# Side-chain replacements in a minibinder against a P4Ha_N domain-containing protein

The target is a P4Ha_N domain-containing protein from Rhabditida.

Target sequence: MIITVDKPLVQEDLTGAAIGLLRLQDTYRLDTKDLADGRIYNDQGNYTFTAGDCFEVGKAAYHDGDYYHTIMWMEEAKRRLEEEEVPTASISEILEYLSFSLYKQGNLKHALKFVEELYRIG

Starting binder sequence: EREFKREEEILGKEFERAIEFLIEFREYIESEEARRLVRPLENIVESAYSMLESARRKDTDIPFDDFKELFTFLFRFFSGRPRSPDEDRD

The predicted pose of the binder on its target:
Amino acid sequence: MIITVDKPLVQEDLTGAAIGLLRLQDTYRLDTKDLADGRIYNDQGNYTFTAGDCFEVGKAAYHDGDYYHTIMWMEEAKRRLEEEEVPTASISEILEYLSFSLYKQGNLKHALKFVEELYRIG
Amino acid sequence: EREFKREEEILGKEFERAIEFLIEFREYIESEEARRLVRPLENIVESAYSMLESARRKDTDIPFDDFKELFTFLFRFFSGRPRSPDEDRD
């Protein structure tokens, strides 16, 4: 059996799905950590986001100009990365998205803290 | 009984099909870039399905347009329709 796909899966496909997820998150007013843990109010879903998964959602928000969700999901990615024995995301990329998104929102003091952290690692 | 309950069931089945497809598709992906994209995509779809099931369980209003919009990105991907053994059974 051969599965034929006319168009390969590309970043834009993931970005579109992630934007849809962000709309649902807003509609249901779901906390980012709970959503990433599979908790939907009192229910437990059959999934758990890695740091990399959170990063991809935050990246999609950034591409869409949604810096609010960028920050929420990138902070969650950073938190999860600290607990992973095998990293699924890059701390330097997370810090870049965080600092720029905070800058775009006018939160220069917080943005500077992440830029300083980025400088310390390297 | 209700029109909305019928739509809930149809939408739920479509998400279940999408999840099953993504799991199978993972085994046939030749591109390293596509492989890296499938895992996050699967989890996004699973989370949306969990939201739908929670709303159904609580018998609350379902924002069908939001769920269908998310699924539309997957449908664009499926417009080239992969052939599978399951299609031969239908």

Every structure and binding outcome described here is a computational prediction, not a measurement.

1. The binder bearing Pro85→Met is predicted to perform like the starting design. Neither side chain makes lasting contact with the target from this loop position, so the replacement has little to act on. The starting design is retained.

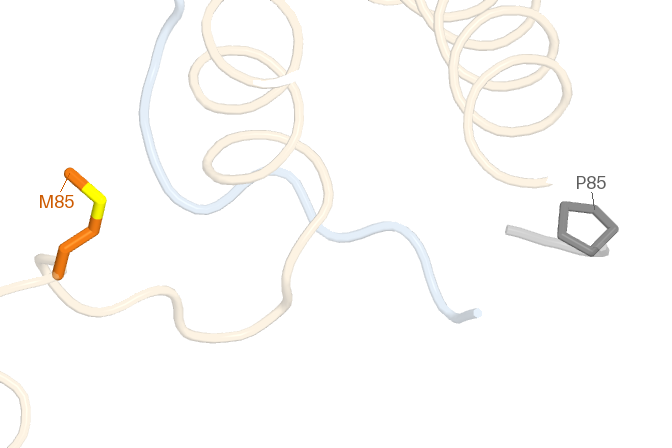
Pro85→Met, with the old side chain in gray and the new in orange, the old binder overlaid on the new pose, and no target residue (blue in close-ups) near enough to appear. Throughout, dashed lines are the polar contacts of just the one model drawn; the text counts only contacts that most of the models share.

2. Ser54→Tyr leaves predicted affinity as it is. Ser54, in helix 2, rests against target Ile40 and hydrogen-bonds to target Asp43. Tyrosine keeps the first contact and trades the hydrogen bond for packing on target Tyr41, apparently an even exchange. Ser54 stays.

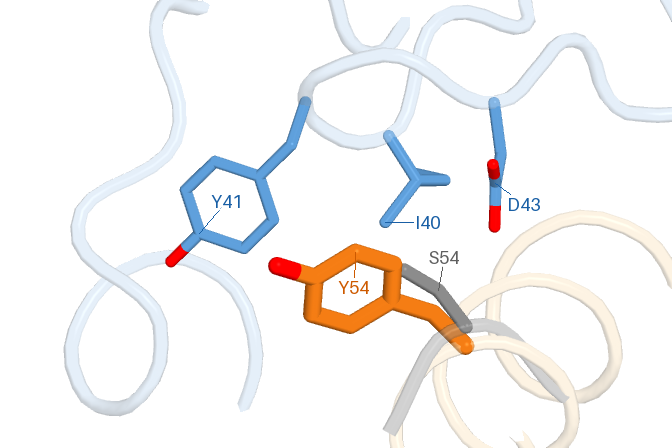
Ser54→Tyr with target Ile40, Tyr41 and Asp43.

3. Under Pro40→Phe, predicted affinity goes up. Pro40, in helix 2, touches target Leu14 and Glu56, and phenylalanine reaches Asp53 and Val57 as well. The larger ring probably buries more surface, and removing proline may also favor the helix. Although binder Leu37 loses target Val10 and Gln11, and binder Val38 loses target Leu9, this mutant becomes the best design so far.

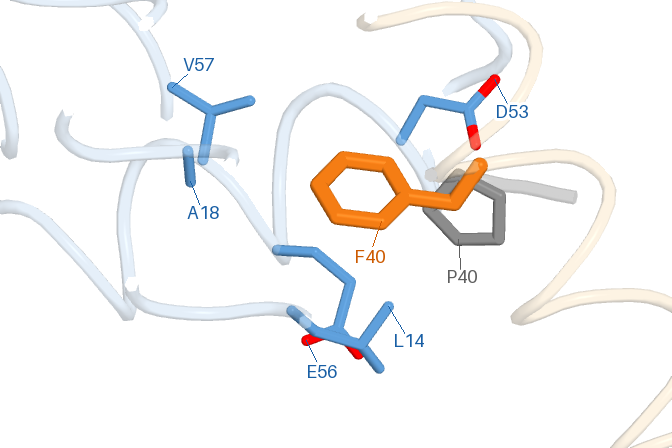
Pro40→Phe with target Leu14, Ala18, Asp53, Glu56 and Val57.

4. Were the binder to take on Phe21→Met + Leu41→Arg + Phe77→Ile, the predicted result would be a large loss of binding. The original residues, one from each helix, lie against target Ile3, Leu14 and Leu9, respectively. The mutant cannot be placed reliably on the target and is discarded. Shrinking two aromatic side chains and bringing a charge to a hydrophobic contact could each be costly, but their effects cannot be separated.

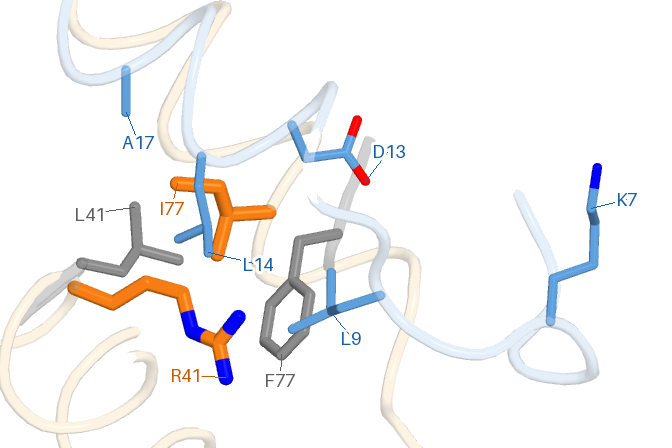
Phe77→Ile and Leu41→Arg with target Lys7, Leu9, Asp13, Leu14 and Ala17.

5. With Pro82→Asn, the binder is predicted to associate as readily as the best design so far. This loop position only grazes the target, at Lys7 before and Ile3 after. Binder Phe73 gains a contact with target Ala17 without evident benefit, and the replacement is not kept.

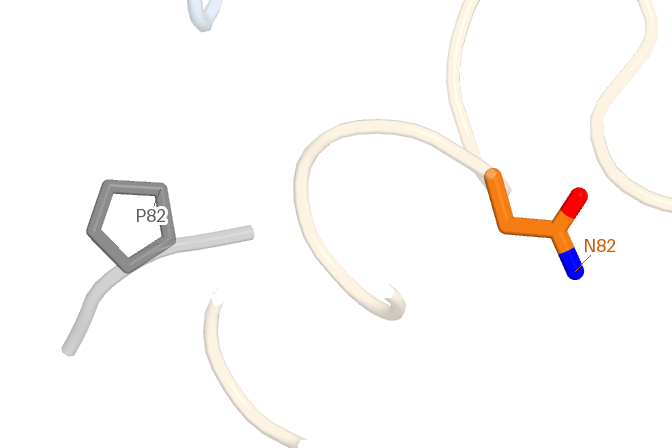
Pro82→Asn, with the old binder overlaid on the new pose and no target residue near enough to appear.

6. Ala55→Glu + Arg76→Lys + Phe77→Tyr is predicted to be strongly unfavorable. Beforehand, Ala55 in helix 2 sits against target Tyr28, while in helix 3 Arg76 forms a salt bridge with target Asp13 and Phe77 contacts target Leu9. No dependable bound structure emerges for the mutant, which is dropped. Lysine preserves the charge, so the added carboxylate and hydroxyl at nonpolar contacts are plausible causes, though neither is isolated.

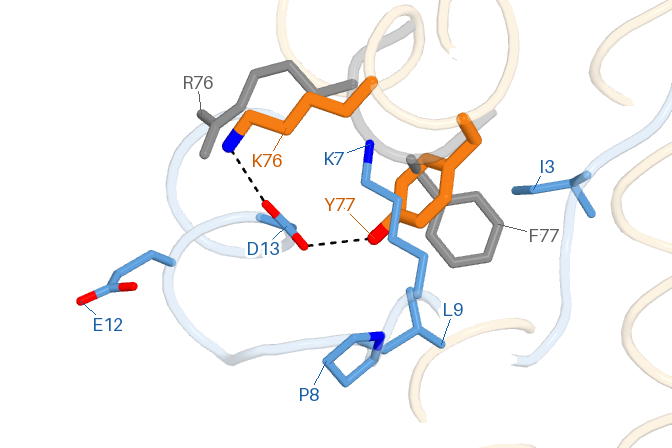
Phe77→Tyr and Arg76→Lys with target Ile3, Lys7, Pro8, Leu9, Glu12 and Asp13.

7. The binder bearing Met51→Ile is predicted to match the best design so far. Met51, in helix 2, occupies a hydrophobic patch formed by target Leu24, Tyr28, Leu30, Leu35 and Ile40. The shorter isoleucine reaches all but Leu35, which seems sufficient. Met51 stays.

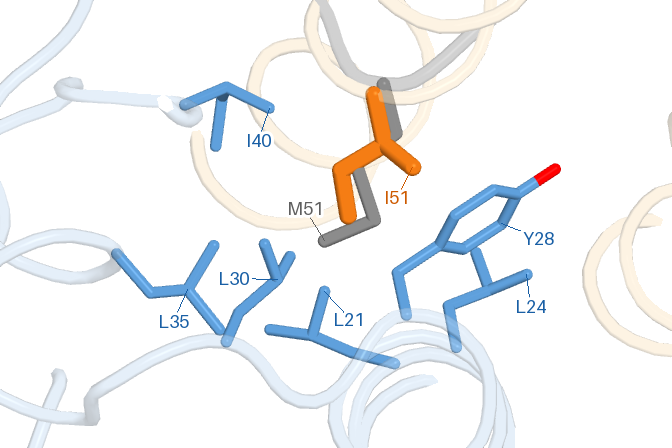
Met51→Ile with target Leu21, Leu24, Tyr28, Leu30, Leu35 and Ile40.

8. Gly80→Trp leaves computed affinity unchanged. Gly80, in the loop after helix 3, brushes target Thr4 and Lys7, whereas tryptophan lies against target Met1 and Ile3. Binder Ser79 gains a hydrogen bond to target Asp6, and binder Arg81 a backbone hydrogen bond to target Ile2. Contacts between such potentially flexible segments may be worth little, and Gly80 is retained.

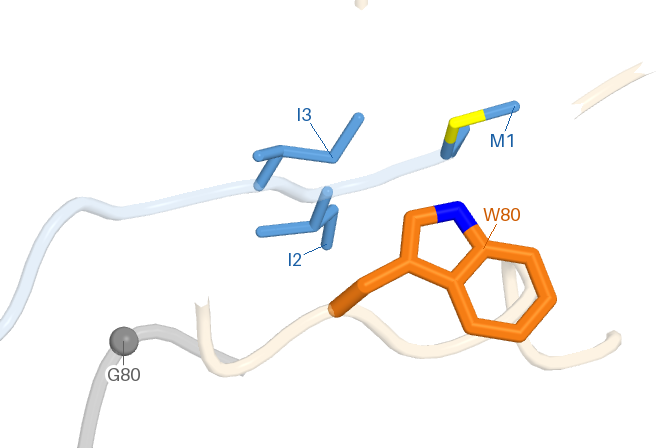
Gly80→Trp with target Met1, Ile2 and Ile3, the old binder overlaid on the new pose.

9. Under Glu46→Met, predicted affinity holds steady. Both side chains rest on target Tyr47 from helix 2, and methionine adds target Asn46. Binder Phe73 again picks up target Ala17. The charge at position 46 appears dispensable, but the replacement is not adopted.

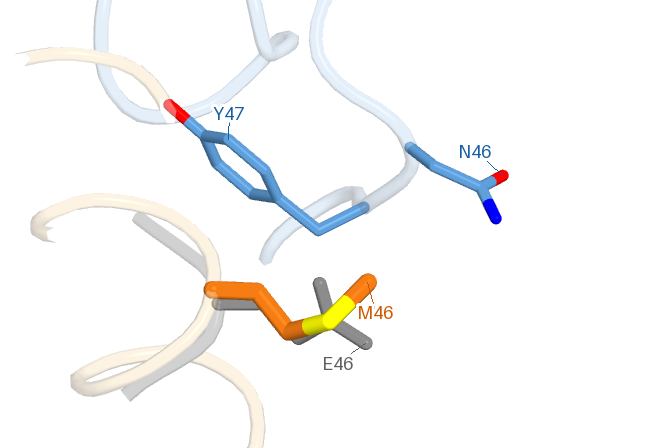
Glu46→Met with target Asn46 and Tyr47.

10. Were the binder to take on Phe25→Leu, no change in binding would be expected. Either residue contacts target Val5 from helix 1, suggesting that this site does not require an aromatic ring. Phe25 stays.

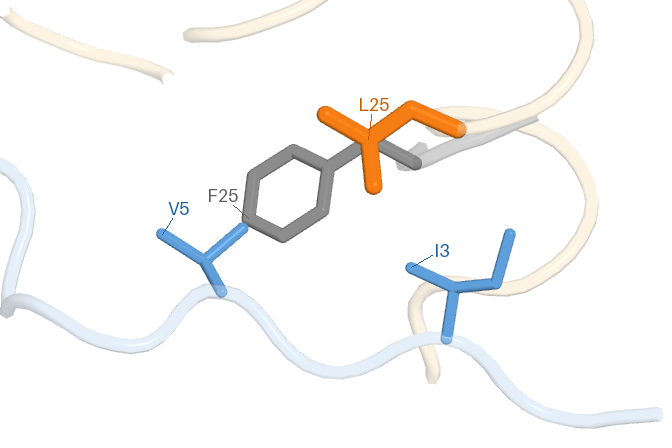
Phe25→Leu with target Ile3 and Val5.

11. With Leu70→Ile, the binder is predicted to associate more readily than the best design so far. Both isomers pack from helix 3 onto target Gly20. Binder Asp61 gains a backbone hydrogen bond to target Tyr28, while binder Ile44 loses target Phe49 and binder Pro63 loses target Tyr28. Branching nearer the backbone may reseat the helix, but the contacts do not clearly explain the gain. Ile70 is carried forward with Phe40.

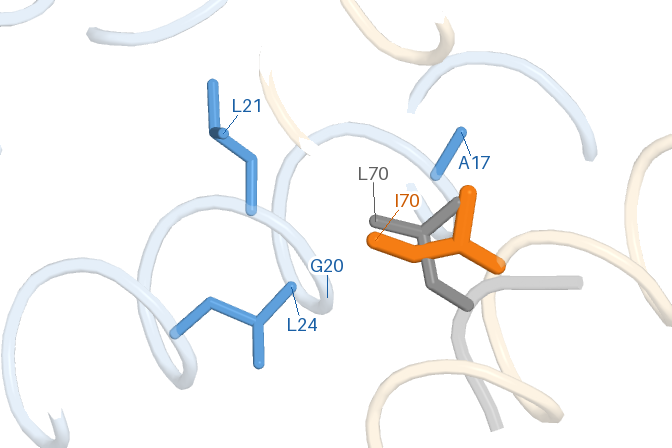
Leu70→Ile with target Ala17, Gly20, Leu21 and Leu24.

12. Asp61→Glu has no predicted effect. This loop residue keeps its backbone hydrogen bond to target Tyr28, an interaction that should depend little on side-chain length. Asp61 is retained.

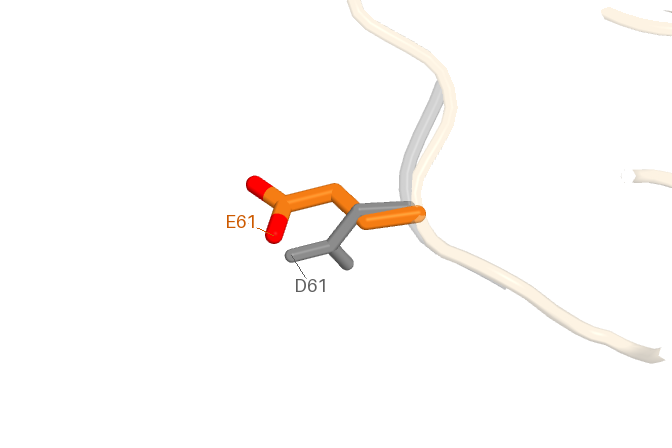
Asp61→Glu, with no target residue near enough to appear.

13. The binder bearing Gly80→Arg is predicted to perform like the best design so far. Glycine now has no persistent target contact, and arginine reaches target Leu9. As with tryptophan, added packing from this loop brings no evident advantage, so Gly80 stays.

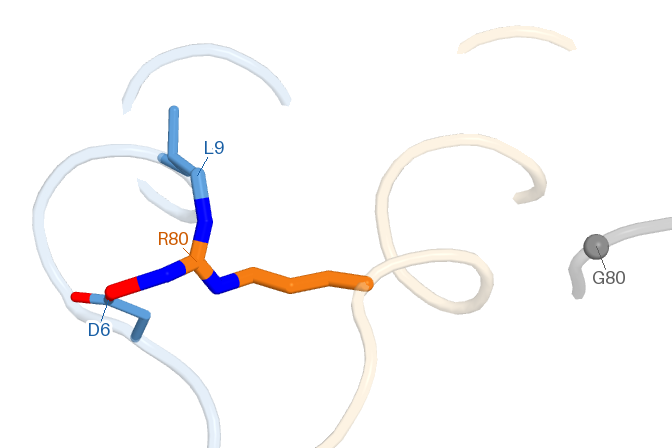
Gly80→Arg with target Asp6 and Leu9, the old binder overlaid on the new pose.

14. Phe25→Gly + Asp61→Gly + Phe77→His weakens predicted affinity. Position 25 loses target Val5, and position 61 retains only a glancing contact with target Tyr28 in place of its hydrogen bond. Phe77 lies against target Asp13, whereas histidine hydrogen-bonds to it and contacts target Lys7 and Leu9. Binder Val38, Ile44 and Arg76 regain target Leu9, Phe49 and Asp13, respectively. Lost packing, glycine flexibility or the more polar ring could outweigh these gains. The mutant is discarded.

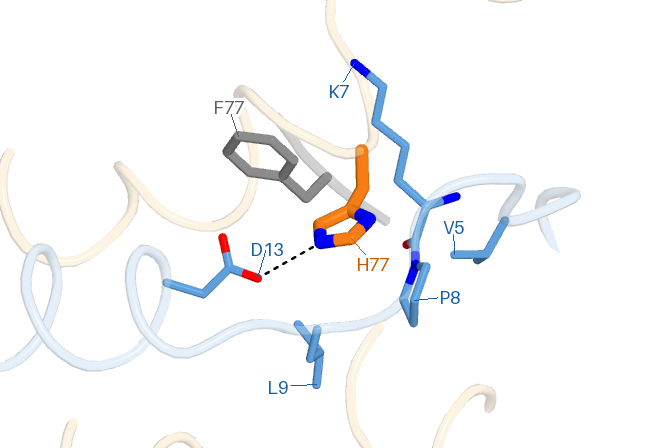
Phe77→His with target Val5, Lys7, Pro8, Leu9 and Asp13.

15. Under Ile44→Leu + Ser50→Val + Phe78→Leu, predicted affinity holds steady. In helix 2, Leu44 keeps the contacts with target Ala17, Ala18 and Leu21, and Val50 settles against target Ile40, Gly45 and Tyr47, which serine only skims. Position 78, in helix 3, goes from no lasting contact to brushing target Ile3. Gains and losses may cancel, and none of these replacements is kept.

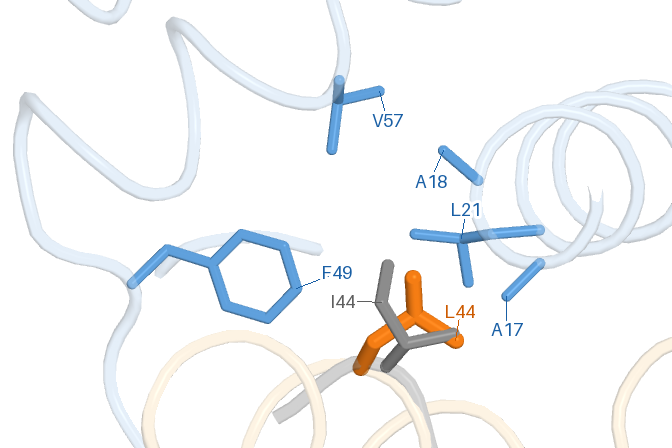
Ile44→Leu with target Ala17, Ala18, Leu21, Phe49 and Val57.

16. Were the binder to take on Ser50→Leu + Lys58→Arg + Phe73→Asn, the predicted result would be improved binding. Leu50 packs against target Ile40 and Asp43, where serine makes little contact. Arg58 in helix 2 keeps target Tyr41, and Asn73 in helix 3 keeps target Gly16 and Ala17. Binder Leu37 regains target Gln11, while binder Ser47 loses target Phe49 and binder Glu69 loses its salt bridge to target Arg23. Better filling at position 50 is a plausible contributor, but no replacement can be credited alone. All three are carried forward.

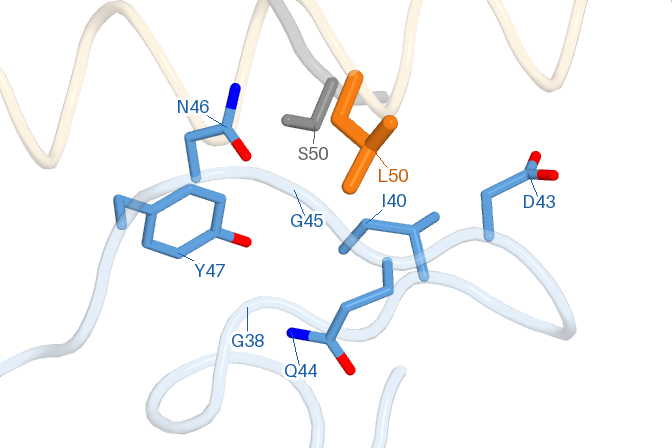
Ser50→Leu with target Gly38, Ile40, Asp43, Gln44, Gly45, Asn46 and Tyr47.

17. With Met51→Ile on this new background, the binder is predicted to associate as readily as the best design so far. Isoleucine now reaches the same target residues as methionine, including Leu35. Binder Ile44 and Ser47 gain target Phe49 and binder Leu50 gains target Gly38, while Ile44 loses target Ala18 and binder Phe67 loses target Tyr28. The patch again seems to accept either hydrophobic residue, and Met51 stays.

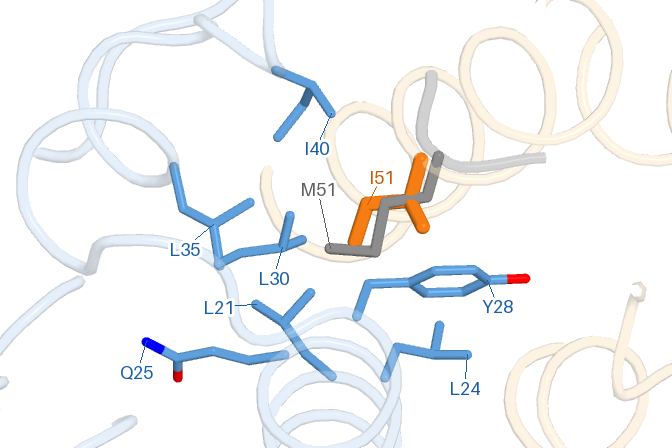
Met51→Ile with target Leu21, Leu24, Gln25, Tyr28, Leu30, Leu35 and Ile40.

18. Ile44→Leu alone is predicted to be unfavorable. Leucine still contacts target Ala17, Ala18 and Leu21, but binder Leu37 loses target Val10 and Gln11. Binder Leu50 shifts from target Asp43 to Gln44 and Gly45, and binder Ser47 gains target Phe49. The altered branching may displace helix 2, a cost that could have been absent or offset in mutant 15, where position 50 holds valine. Ile44 is retained.

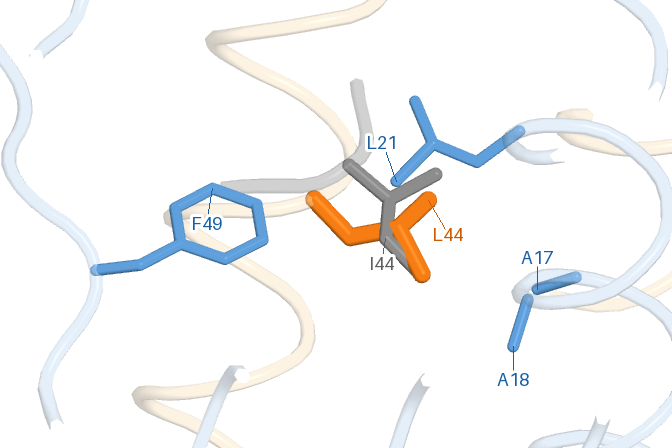
Ile44→Leu with target Ala17, Ala18, Leu21 and Phe49.

19. The binder bearing Arg57→Tyr + Pro63→Gly + Phe77→Tyr is predicted to fall far short of the best design so far. Position 57, in helix 2, loses its salt bridge to target Asp43, and loop position 63 loses its light contacts with target Leu24, Thr27 and Tyr28. Tyr77 keeps target Asp13 but loses Leu9, Leu14 and a backbone hydrogen bond to Lys7. Binder Leu37 loses target Gln11, the backbone hydrogen bond to target Tyr28 passes from binder Asp61 to Ile62, and binder Ser47 gains a hydrogen bond to target Tyr47. The lost charge pair and hydrophobic packing may both matter. The mutant is discarded.

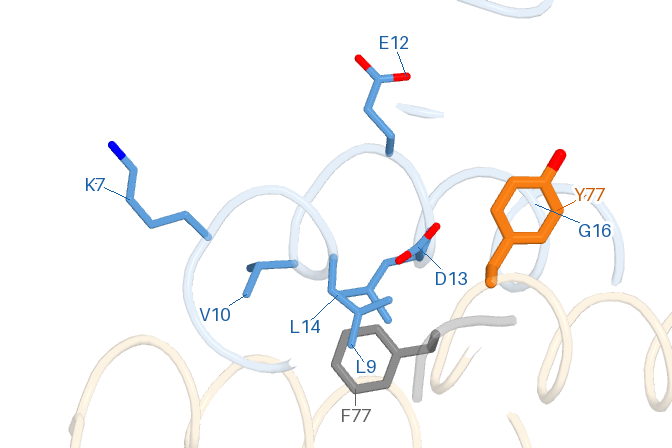
Phe77→Tyr with target Lys7, Leu9, Val10, Glu12, Asp13, Leu14 and Gly16.

The best design overall is mutant 16, which carries Pro40→Phe + Ser50→Leu + Lys58→Arg + Leu70→Ile + Phe73→Asn. It is predicted to bind far better than the starting design, with a confidently modelled interface.

Final binder sequence: EREFKREEEILGKEFERAIEFLIEFREYIESEEARRLVRFLENIVESAYLMLESARRRDTDIPFDDFKEIFTNLFRFFSGRPRSPDEDRD

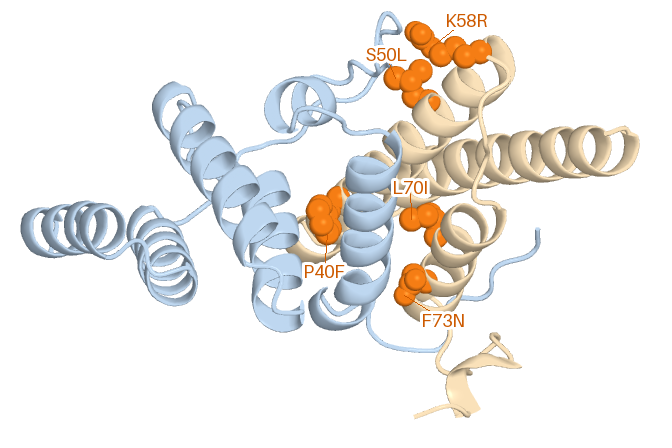
The final complex, with the target in pale blue, the binder in pale orange and the side chains that differ from the start as orange spheres.

For this target, the predictions favor a largely hydrophobic face on binder helices 2 and 3. Helix 2 does best with a large ring at position 40 over target Leu14 and Val57, isoleucine at 44 against target Ala17, Ala18 and Leu21, and methionine or isoleucine at 51 in the patch around target Leu24 and Tyr28. Binder Leu37 and Leu41 also cover target Leu14. Leu50, Arg58 and Asn73 are favored as a set. Polar contacts flank this face, joining binder Arg39 and Asn43 to target Asp53, and binder Ser54 and Arg57 to target Asp43.

On helix 3, the predictions favor isoleucine over leucine at 70, opposite target Gly20, and phenylalanine at 77, against target Leu9 and Leu14. Every mutant lacking Phe77 fares worse, although each also carries other replacements. Binder Phe21, Phe25 and Phe78 cover target Ile3 and Val5, with leucine tolerated at 25. Mutants that put charges at nonpolar positions 41 or 55, introduce glycine at 25, 61 or 63, or remove Arg57 are disfavored, with the same uncertainty about individual causes. The replacements tried at loop positions 80, 82 and 85 offer no predicted gain.